# Side-chain preferences of a minibinder against phosphoribosyl-ATP diphosphatase

A lysine stands out among the glutamates on one helix of the target, phosphoribosyl-ATP diphosphatase. Leucines run beside it, with a cluster of carboxylates at one end of the site and a partly hydrophobic loop at the other.

Target sequence: MNPIVKALLEFNQAFEIPKLDNPGLGTDELIELRIKLLTEEVEEYAEAARNGDMVEILDALADIGYILAGTIINHGMQDIYDDAFNEVHRSNMAKLVNGKVIRREDGKVLKPKGWQPPQLAQFLEE

Starting minibinder: QSPERRAIRKGLRRQAADVVQAALVLDLLNGGGPIDEKVAAIRRLAAKVLPLMSPENRRDFTAALEEDIQFLRDVAADKAQ

The predicted pose of the binder on its target:
């Protein structure tokens, strides 16, 4: 389990915050609250970065991690998130040919033949 | 205001959001209720932490909590249209 998700599950258990056992959409209010929280922390990161405040940059990035983990848990995705992240990572790393990226003349990364995008639907079937 | 006070307010904002989130997750697991019941649940959870705060912290926490409550009331009103 991702250490950040694990930390948030431990936090939620200690504060008696229940979790979904299976992936789900949630209520509109819960969705809108998570959008609001994510938006606020991205804006705090942007302000810290524009001000050159390294301590506040690190704080905002940690808070984004906390809000991300809480959002994963609010959708009941805590048990599939690591597999989903690894599939995205597999897809990104599969762009390498013999350990090297192949680029067009304009600098864009070419995908080798047989490359597949992330296939995430399989993790939601249960 | 001092850098120390700003950091404390940021922490109180996060704690208020955590209380609101906990209440909304409980509401989801109970099948969802009207906005007034959600707000009542938020206030009941907040009552568990408010006595642990100084008067200044209690004021700042409550201001952050009421902002989120009003936000949720606005969401509920927009959905009813």
């Amino acid at each position: 389990m991702n250490p950040i998700v694990k930390a948030l599950l431990e936090f939620n258990q200690a504060f008696e915050i229940p979790k979904l056992d299976n992936p789900g959409l949630g209520t509109d209010e819960l969705i809108e609250l998570r959008i609001k929280l994510l938006t606020e922390e991205v804006e705090e990161y942007a302000e810290a970065a524009r001000n050159g405040d390294m301590v506040e940059i690190l704080d905002a990035l940690a808070d984004i991690g906390y809000i991300l983990a809480g959002t994963i848990i609010n959708h009941g995705m805590q048990d599939i998130y690591d597999d989903a992240f690894n599939e995205v990572h597999r897809s990104n790393m599969a762009k390498l040919v013999n350990g090297k990226v192949i680029r067009r003349e304009d600098g864009k990364v070419l995908k080798p033949k047989g490359w597949q995008p992330p296939q995430l639907a399989q993790f939601l079937e249960e | 205001q001092s850098p120390e006070r700003r950091a404390i307010r940021k922490g109180l904002r996060r704690q208020a959001a955590d209380v609101v989130q906990a209440a909304l997750v409980l509401d989801l697991l109970n099948g969802g209720g009207p906005i007034d019941e959600k707000v009542a649940a938020i206030r009941r959870l907040a009552a568990k932490v408010l006595p642990l705060m100084s008067p200044e912290n209690r004021r700042d926490f409550t201001a952050a909590l009421e902002e989120d409550i009003q936000f949720l009331r606005d969401v509920a009103a927009d959905k009813a249209q």

The 81-residue binder lays helix 1 along this surface, while helix 3 meets target K36 and its acidic neighbours. All structures and binding outcomes here are computational predictions, not measurements. Each trial is compared with the parent, the best design up to that point.

## Helix 3 and the centre of helix 1

Trial 1 makes F71L in helix 3, where the phenylalanine rests against target E32 and K36. The substitution is predicted to improve binding and enters the parent. Leucine keeps both contacts, and among several small rearrangements binder K38 gains a salt bridge to target E29. The smaller side chain may let the helices settle more comfortably.

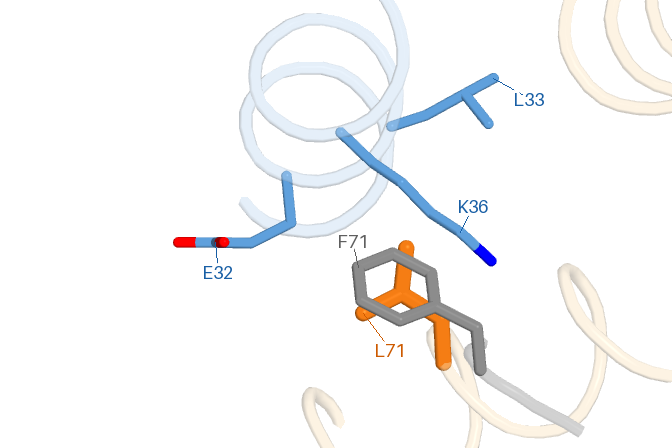
F71L beside target E32, L33 and K36, with the old side chain gray, the new one orange and target residues blue. In every panel, a dashed line is a polar contact in that particular model; the text counts only contacts that most of the models share.

Trial 2 combines A76Q/K79H near the end of helix 3, where the alanine grazes target E29 and the lysine lies against target D28. The modelled interaction is essentially unchanged, and the parent stays. Histidine hydrogen-bonds to target D28 while glutamine remains peripheral, suggesting a tolerant edge.

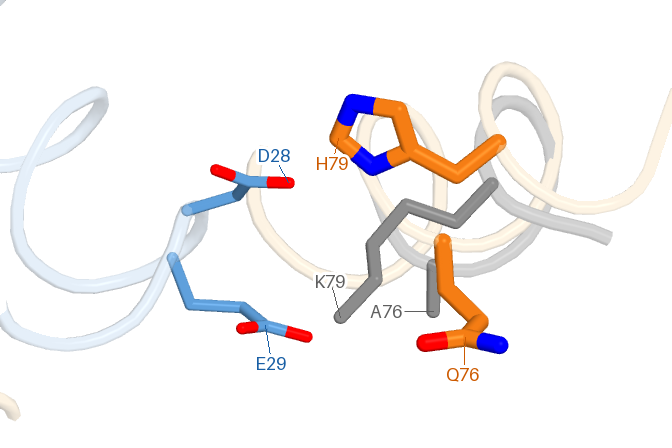
A76Q/K79H with target D28 and E29.

Trial 3 introduces A22G/L24K into helix 1. The alanine contacts target I17, and the leucine target E29 and L30. The pair is strongly disfavored by the calculation. No reliable pose emerges, so new contacts cannot be assigned. Glycine may loosen the helix, and lysine may put charge into hydrophobic packing, but their effects are not separated.

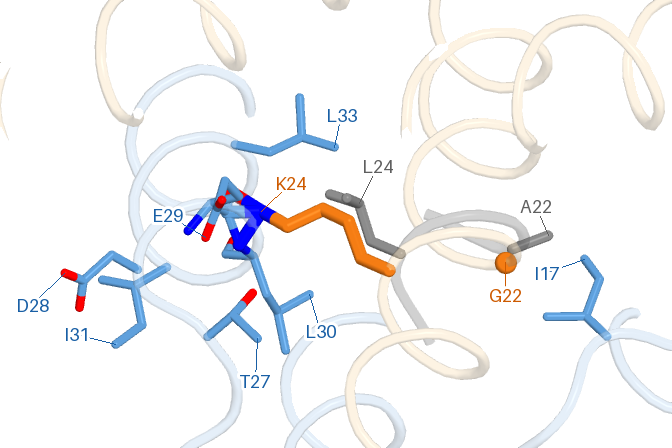
A22G/L24K with target I17, E29, L30 and L33.

Trial 4, Q21N, shortens a helix 1 amide that hydrogen-bonds to target R34. The modelled interaction gets stronger, and this variant becomes the parent. Asparagine retains that bond, adds one to target N74 and lies against target L33. Removing a methylene apparently positions the amide better between its polar partners.

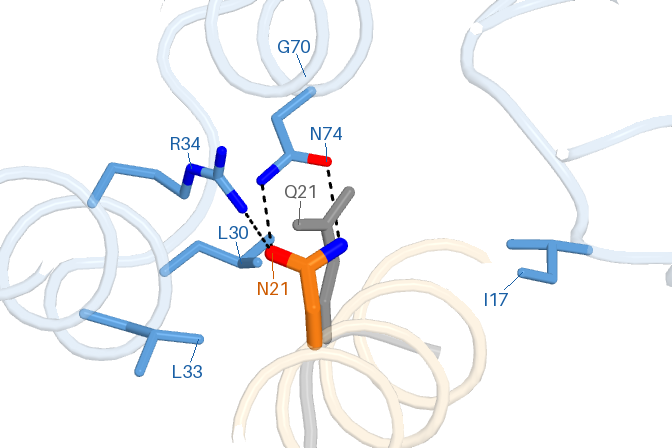
Q21N among target L33, R34 and N74.

Trial 5 tests P3S/K79A. The proline, early in helix 1, has no persistent partner, whereas the lysine forms a salt bridge with target D28. Predicted binding is about the same, and neither substitution is kept. Neither new residue engages the target, so this bridge appears dispensable, perhaps because water screens it.

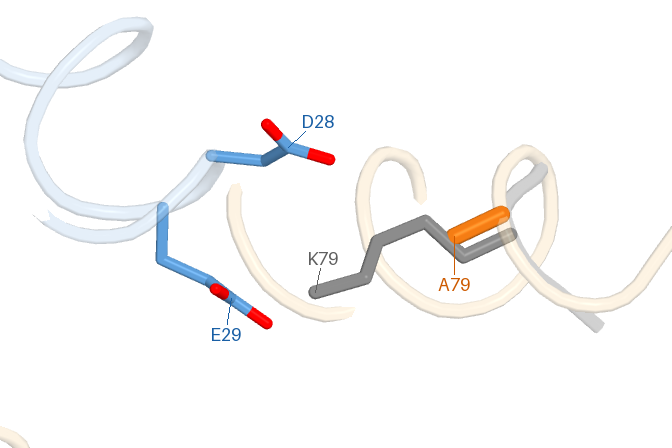
K79A opposite target D28 and E29.

Trial 6 makes R13Q/N21A in helix 1. The arginine pairs with target E40, close to the like charge of target K36, and the asparagine bonds to target R34 and N74. The variant is a far poorer predicted binder. Glutamine finds no lasting partner, and alanine only brushes its surroundings. Losing the salt bridge, the hydrogen bonds or both could be responsible.

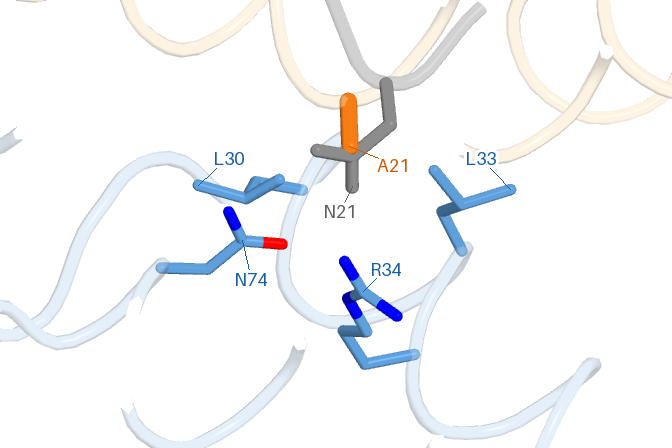
N21A with target L30, L33, R34 and N74.

## The charged contacts

Trial 7, K79R, replaces the helix 3 lysine paired with target D28. The calculation shows no clear preference, so the parent stands. Arginine reproduces both the packing and the salt bridge, again consistent with a permissive position.

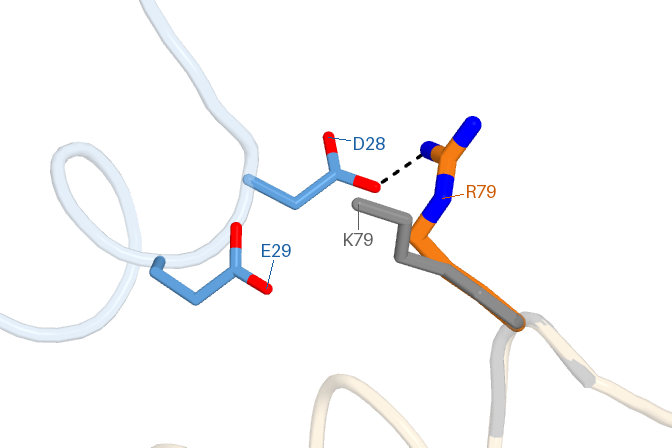
K79R near target D28 and E29.

Trial 8 makes D68H in helix 3, where the aspartate touches target L33 and pairs with target K36. This is predicted to impair binding. Histidine preserves the packing but offers a hydrogen bond in place of the salt bridge. A largely neutral ring is probably a poorer partner for lysine than a carboxylate is.

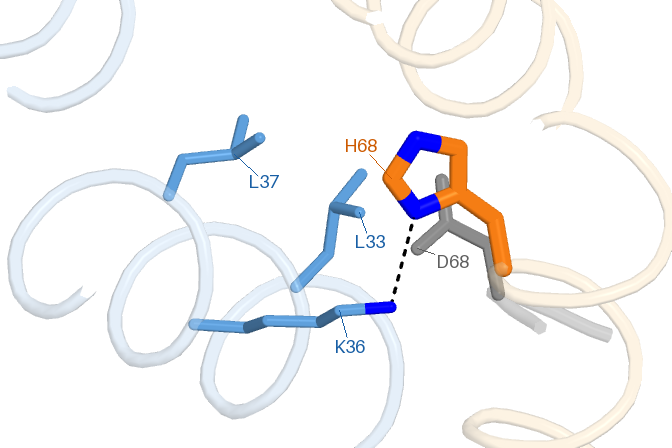
D68H with target L33, K36 and L37.

Trial 9, A64F, enlarges a helix 3 residue with no regular target contact. Predicted binding holds level, and alanine is retained. The ring also fails to engage the target, which likely explains the indifference, although binder D68 loses its contact with target L33.

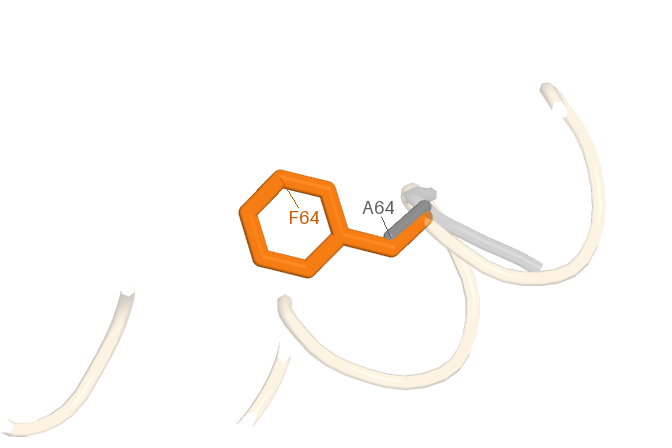
A64F, with no target residue near enough to draw.

Trial 10 joins L24Q/D68A, replacing the leucine against target E29 and L30 and the aspartate paired with target K36. By the model, this variant is much less likely to bind. The pose shifts: glutamine makes only glancing contacts, alanine disengages, and binder R13 loses target E40. New contacts, including binder K10 with target E56, evidently do not compensate. Lost hydrophobic packing and lost charge pairing may both contribute.

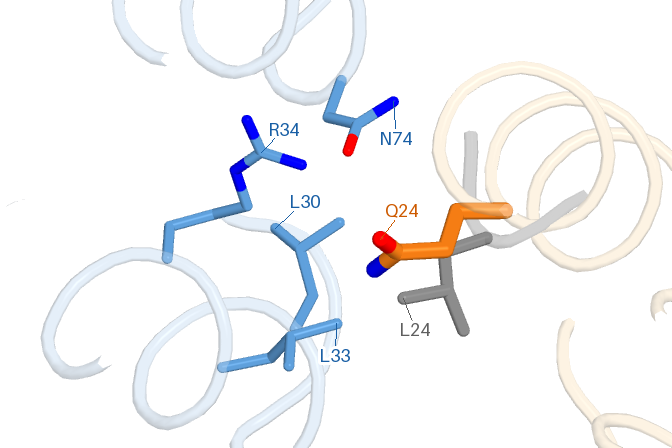
L24Q near target L30, L33, R34 and N74, with the old binder superimposed on the new pose.

Trial 11 makes K10Y in helix 1, where the lysine forms salt bridges with target E41, E44, D59 and D63. The modelled interaction gets far weaker. The binder can no longer be placed with confidence. A bulky, neutral tyrosine presumably cannot stand in for a cation amid so much negative charge.

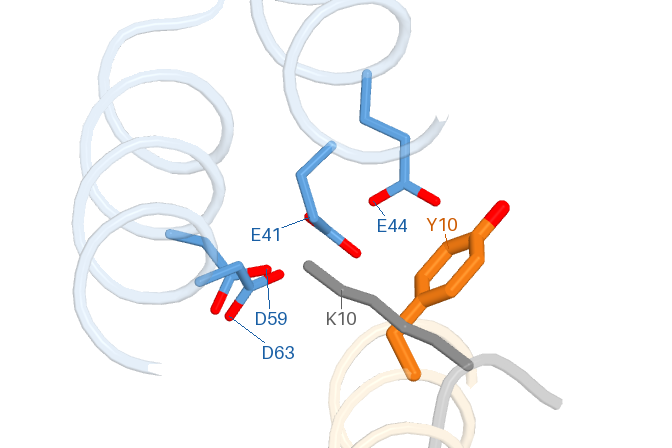
K10Y with target E41, E44, D59 and D63.

## The target loop and the helix 3 flank

Trial 12 introduces E4R/L28R at opposite ends of helix 1. The glutamate has no stable target contact, while the leucine sits against target L20, G26, T27 and L30. The calculation strongly disfavors the pair. Binder R28 keeps those contacts and hydrogen-bonds to the backbone of target N74, and binder R4 stays unengaged. The contacts do not explain the decline.

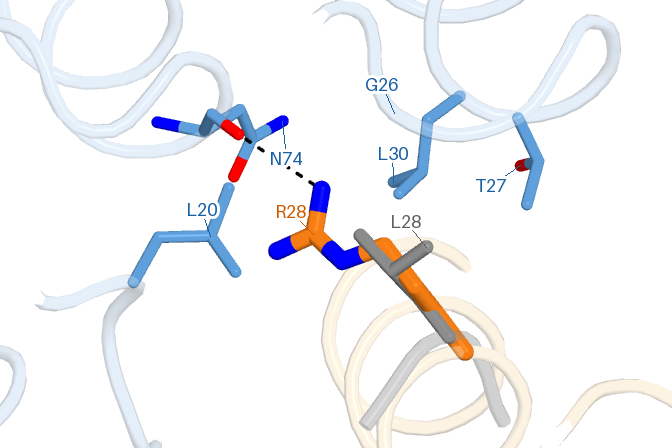
L28R with target L20, G26, T27, L30 and N74.

Trial 13, L72K, changes a helix 3 leucine lying against target E29. It is predicted to impair binding severely. Lysine still touches the glutamate but forms no salt bridge, and binder L28, D68 and V75 each lose some packing. Leucine may help seat the helices in a way that a charged side chain cannot.

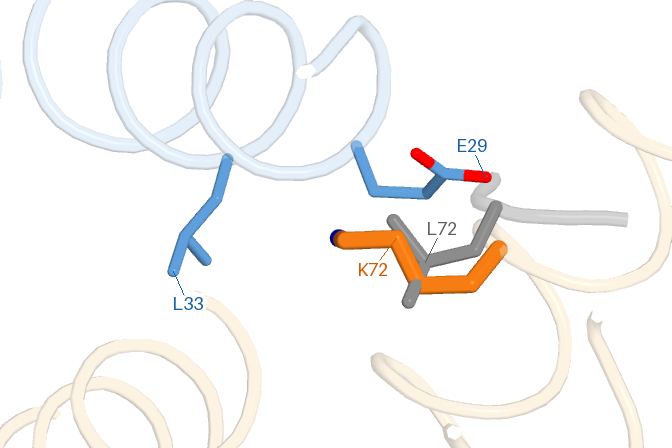
L72K beside target E29 and L33.

Trial 14 makes L28R alone, at the leucine contacting the target loop and target L30. The result is a poorer predicted binder. Arginine again reaches the backbone of target N74, but its contact with target L30 disappears, as does the bridge from binder K10 to target E44. Charge may suit this patch poorly. The larger decline in trial 12 suggests that E4R adds a penalty there.

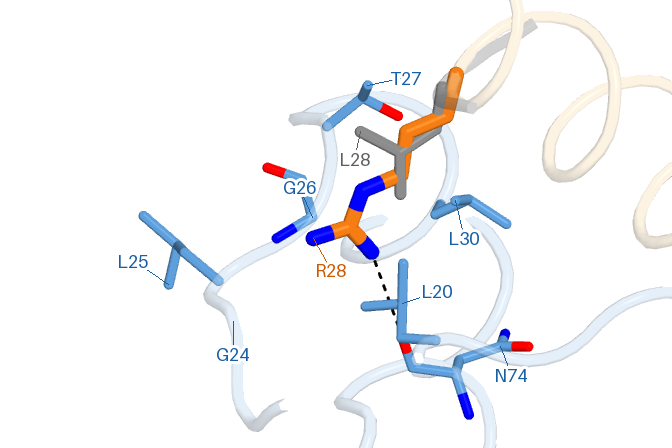
L28R alongside target L20, G24 to T27, L30 and N74.

Trial 15 tests L28Y/D78R, changing the same loop-facing leucine and a helix 3 aspartate without a steady partner. The pair is favored by the calculation and is carried forward. Tyrosine lies against target L20, G26 and T27, arginine just reaches target E32, and binder K38 loses its bridge to target E29. A flat ring may suit the loop, and the charge reversal may suit the acidic surface, but neither is tested alone.

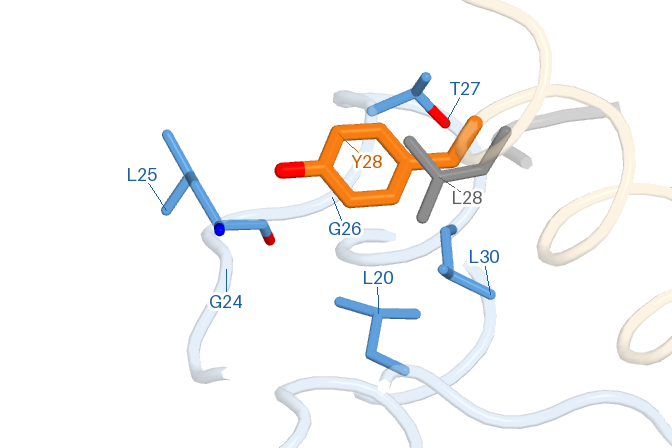
L28Y with target L20, G26, T27 and L30.

Trial 16, L72N, replaces the leucine against target E29 with a small amide. The modelled interaction gets weaker. Asparagine keeps the contact, and binder K38 and R78 gain salt bridges to target E29 and E32, respectively, while binder R14 loses target I67. Together with L72K, this suggests a preference for a hydrophobic side chain here.

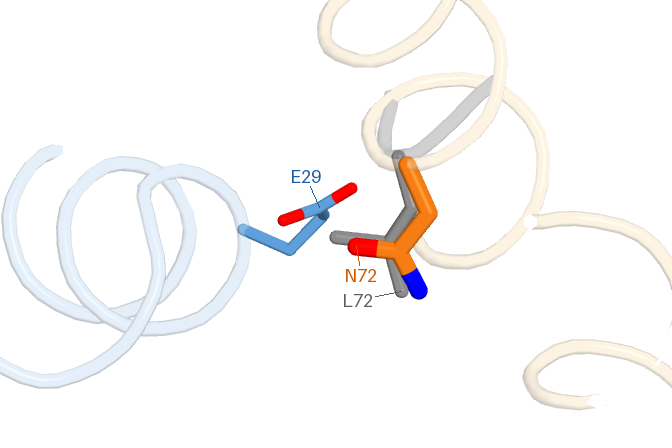
L72N next to target E29.

Trial 17 makes E67D, shortening a helix 3 glutamate paired with target K36. Predicted binding is little changed, and the parent is retained. Aspartate scarcely reaches the lysine, but neighbouring binder D68 may supply enough countercharge.

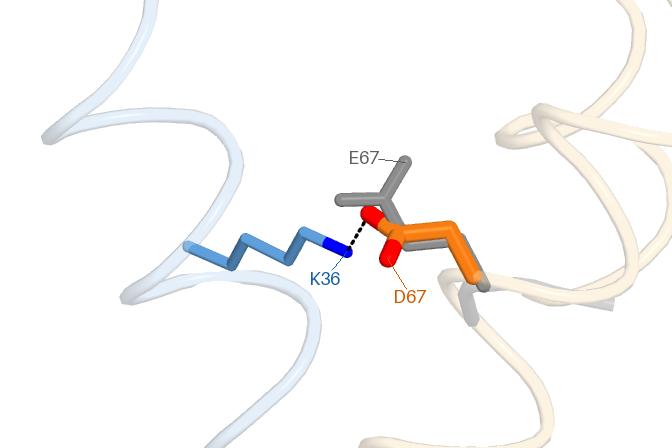
E67D and target K36.

## The interface as a whole

The best design carries Q21N/L28Y/F71L/D78R and is a far better predicted binder than the start, with a confidently modelled interface.

Final sequence: QSPERRAIRKGLRRQAADVVNAALVLDYLNGGGPIDEKVAAIRRLAAKVLPLMSPENRRDFTAALEEDIQLLRDVAARKAQ

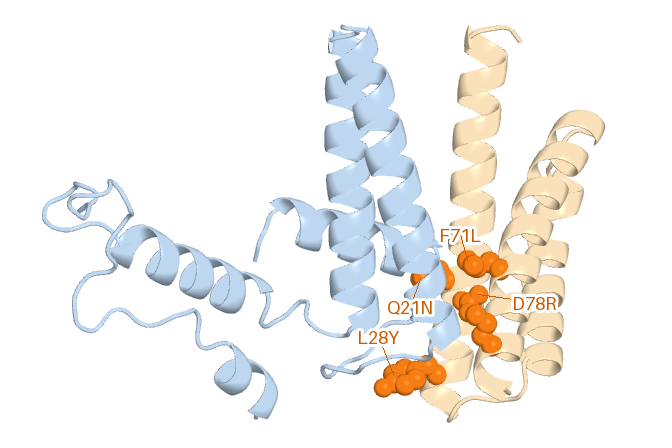
The final complex, with the target pale blue, the binder pale orange and the Q21N/L28Y/F71L/D78R side chains as orange spheres.

The predictions favor a binder that matches charge locally. On helix 1, K10 supplies a cation to target E41, D59 and D63, accompanied by R13 against target E40 and the untested R14 against target D63. On helix 3, a carboxylate at position 68 is preferred opposite target K36. Binder positions 64, 67 and 79 tolerate the substitutions tried, so not every salt bridge matters equally.

At the centre, the calculation favors a short amide at binder position 21, bonding to target R34 and N74. Around it, leucine is preferred at binder positions 71 and 72, and probably at 24, which is changed only in pairs. Binder position 28 accommodates leucine or tyrosine against the target loop, with tyrosine favored in combination with R78.

The predictions argue against removing the charge at binder position 10 or 68, placing arginine at 28, or making 72 polar, even when new hydrogen bonds or salt bridges appear in return.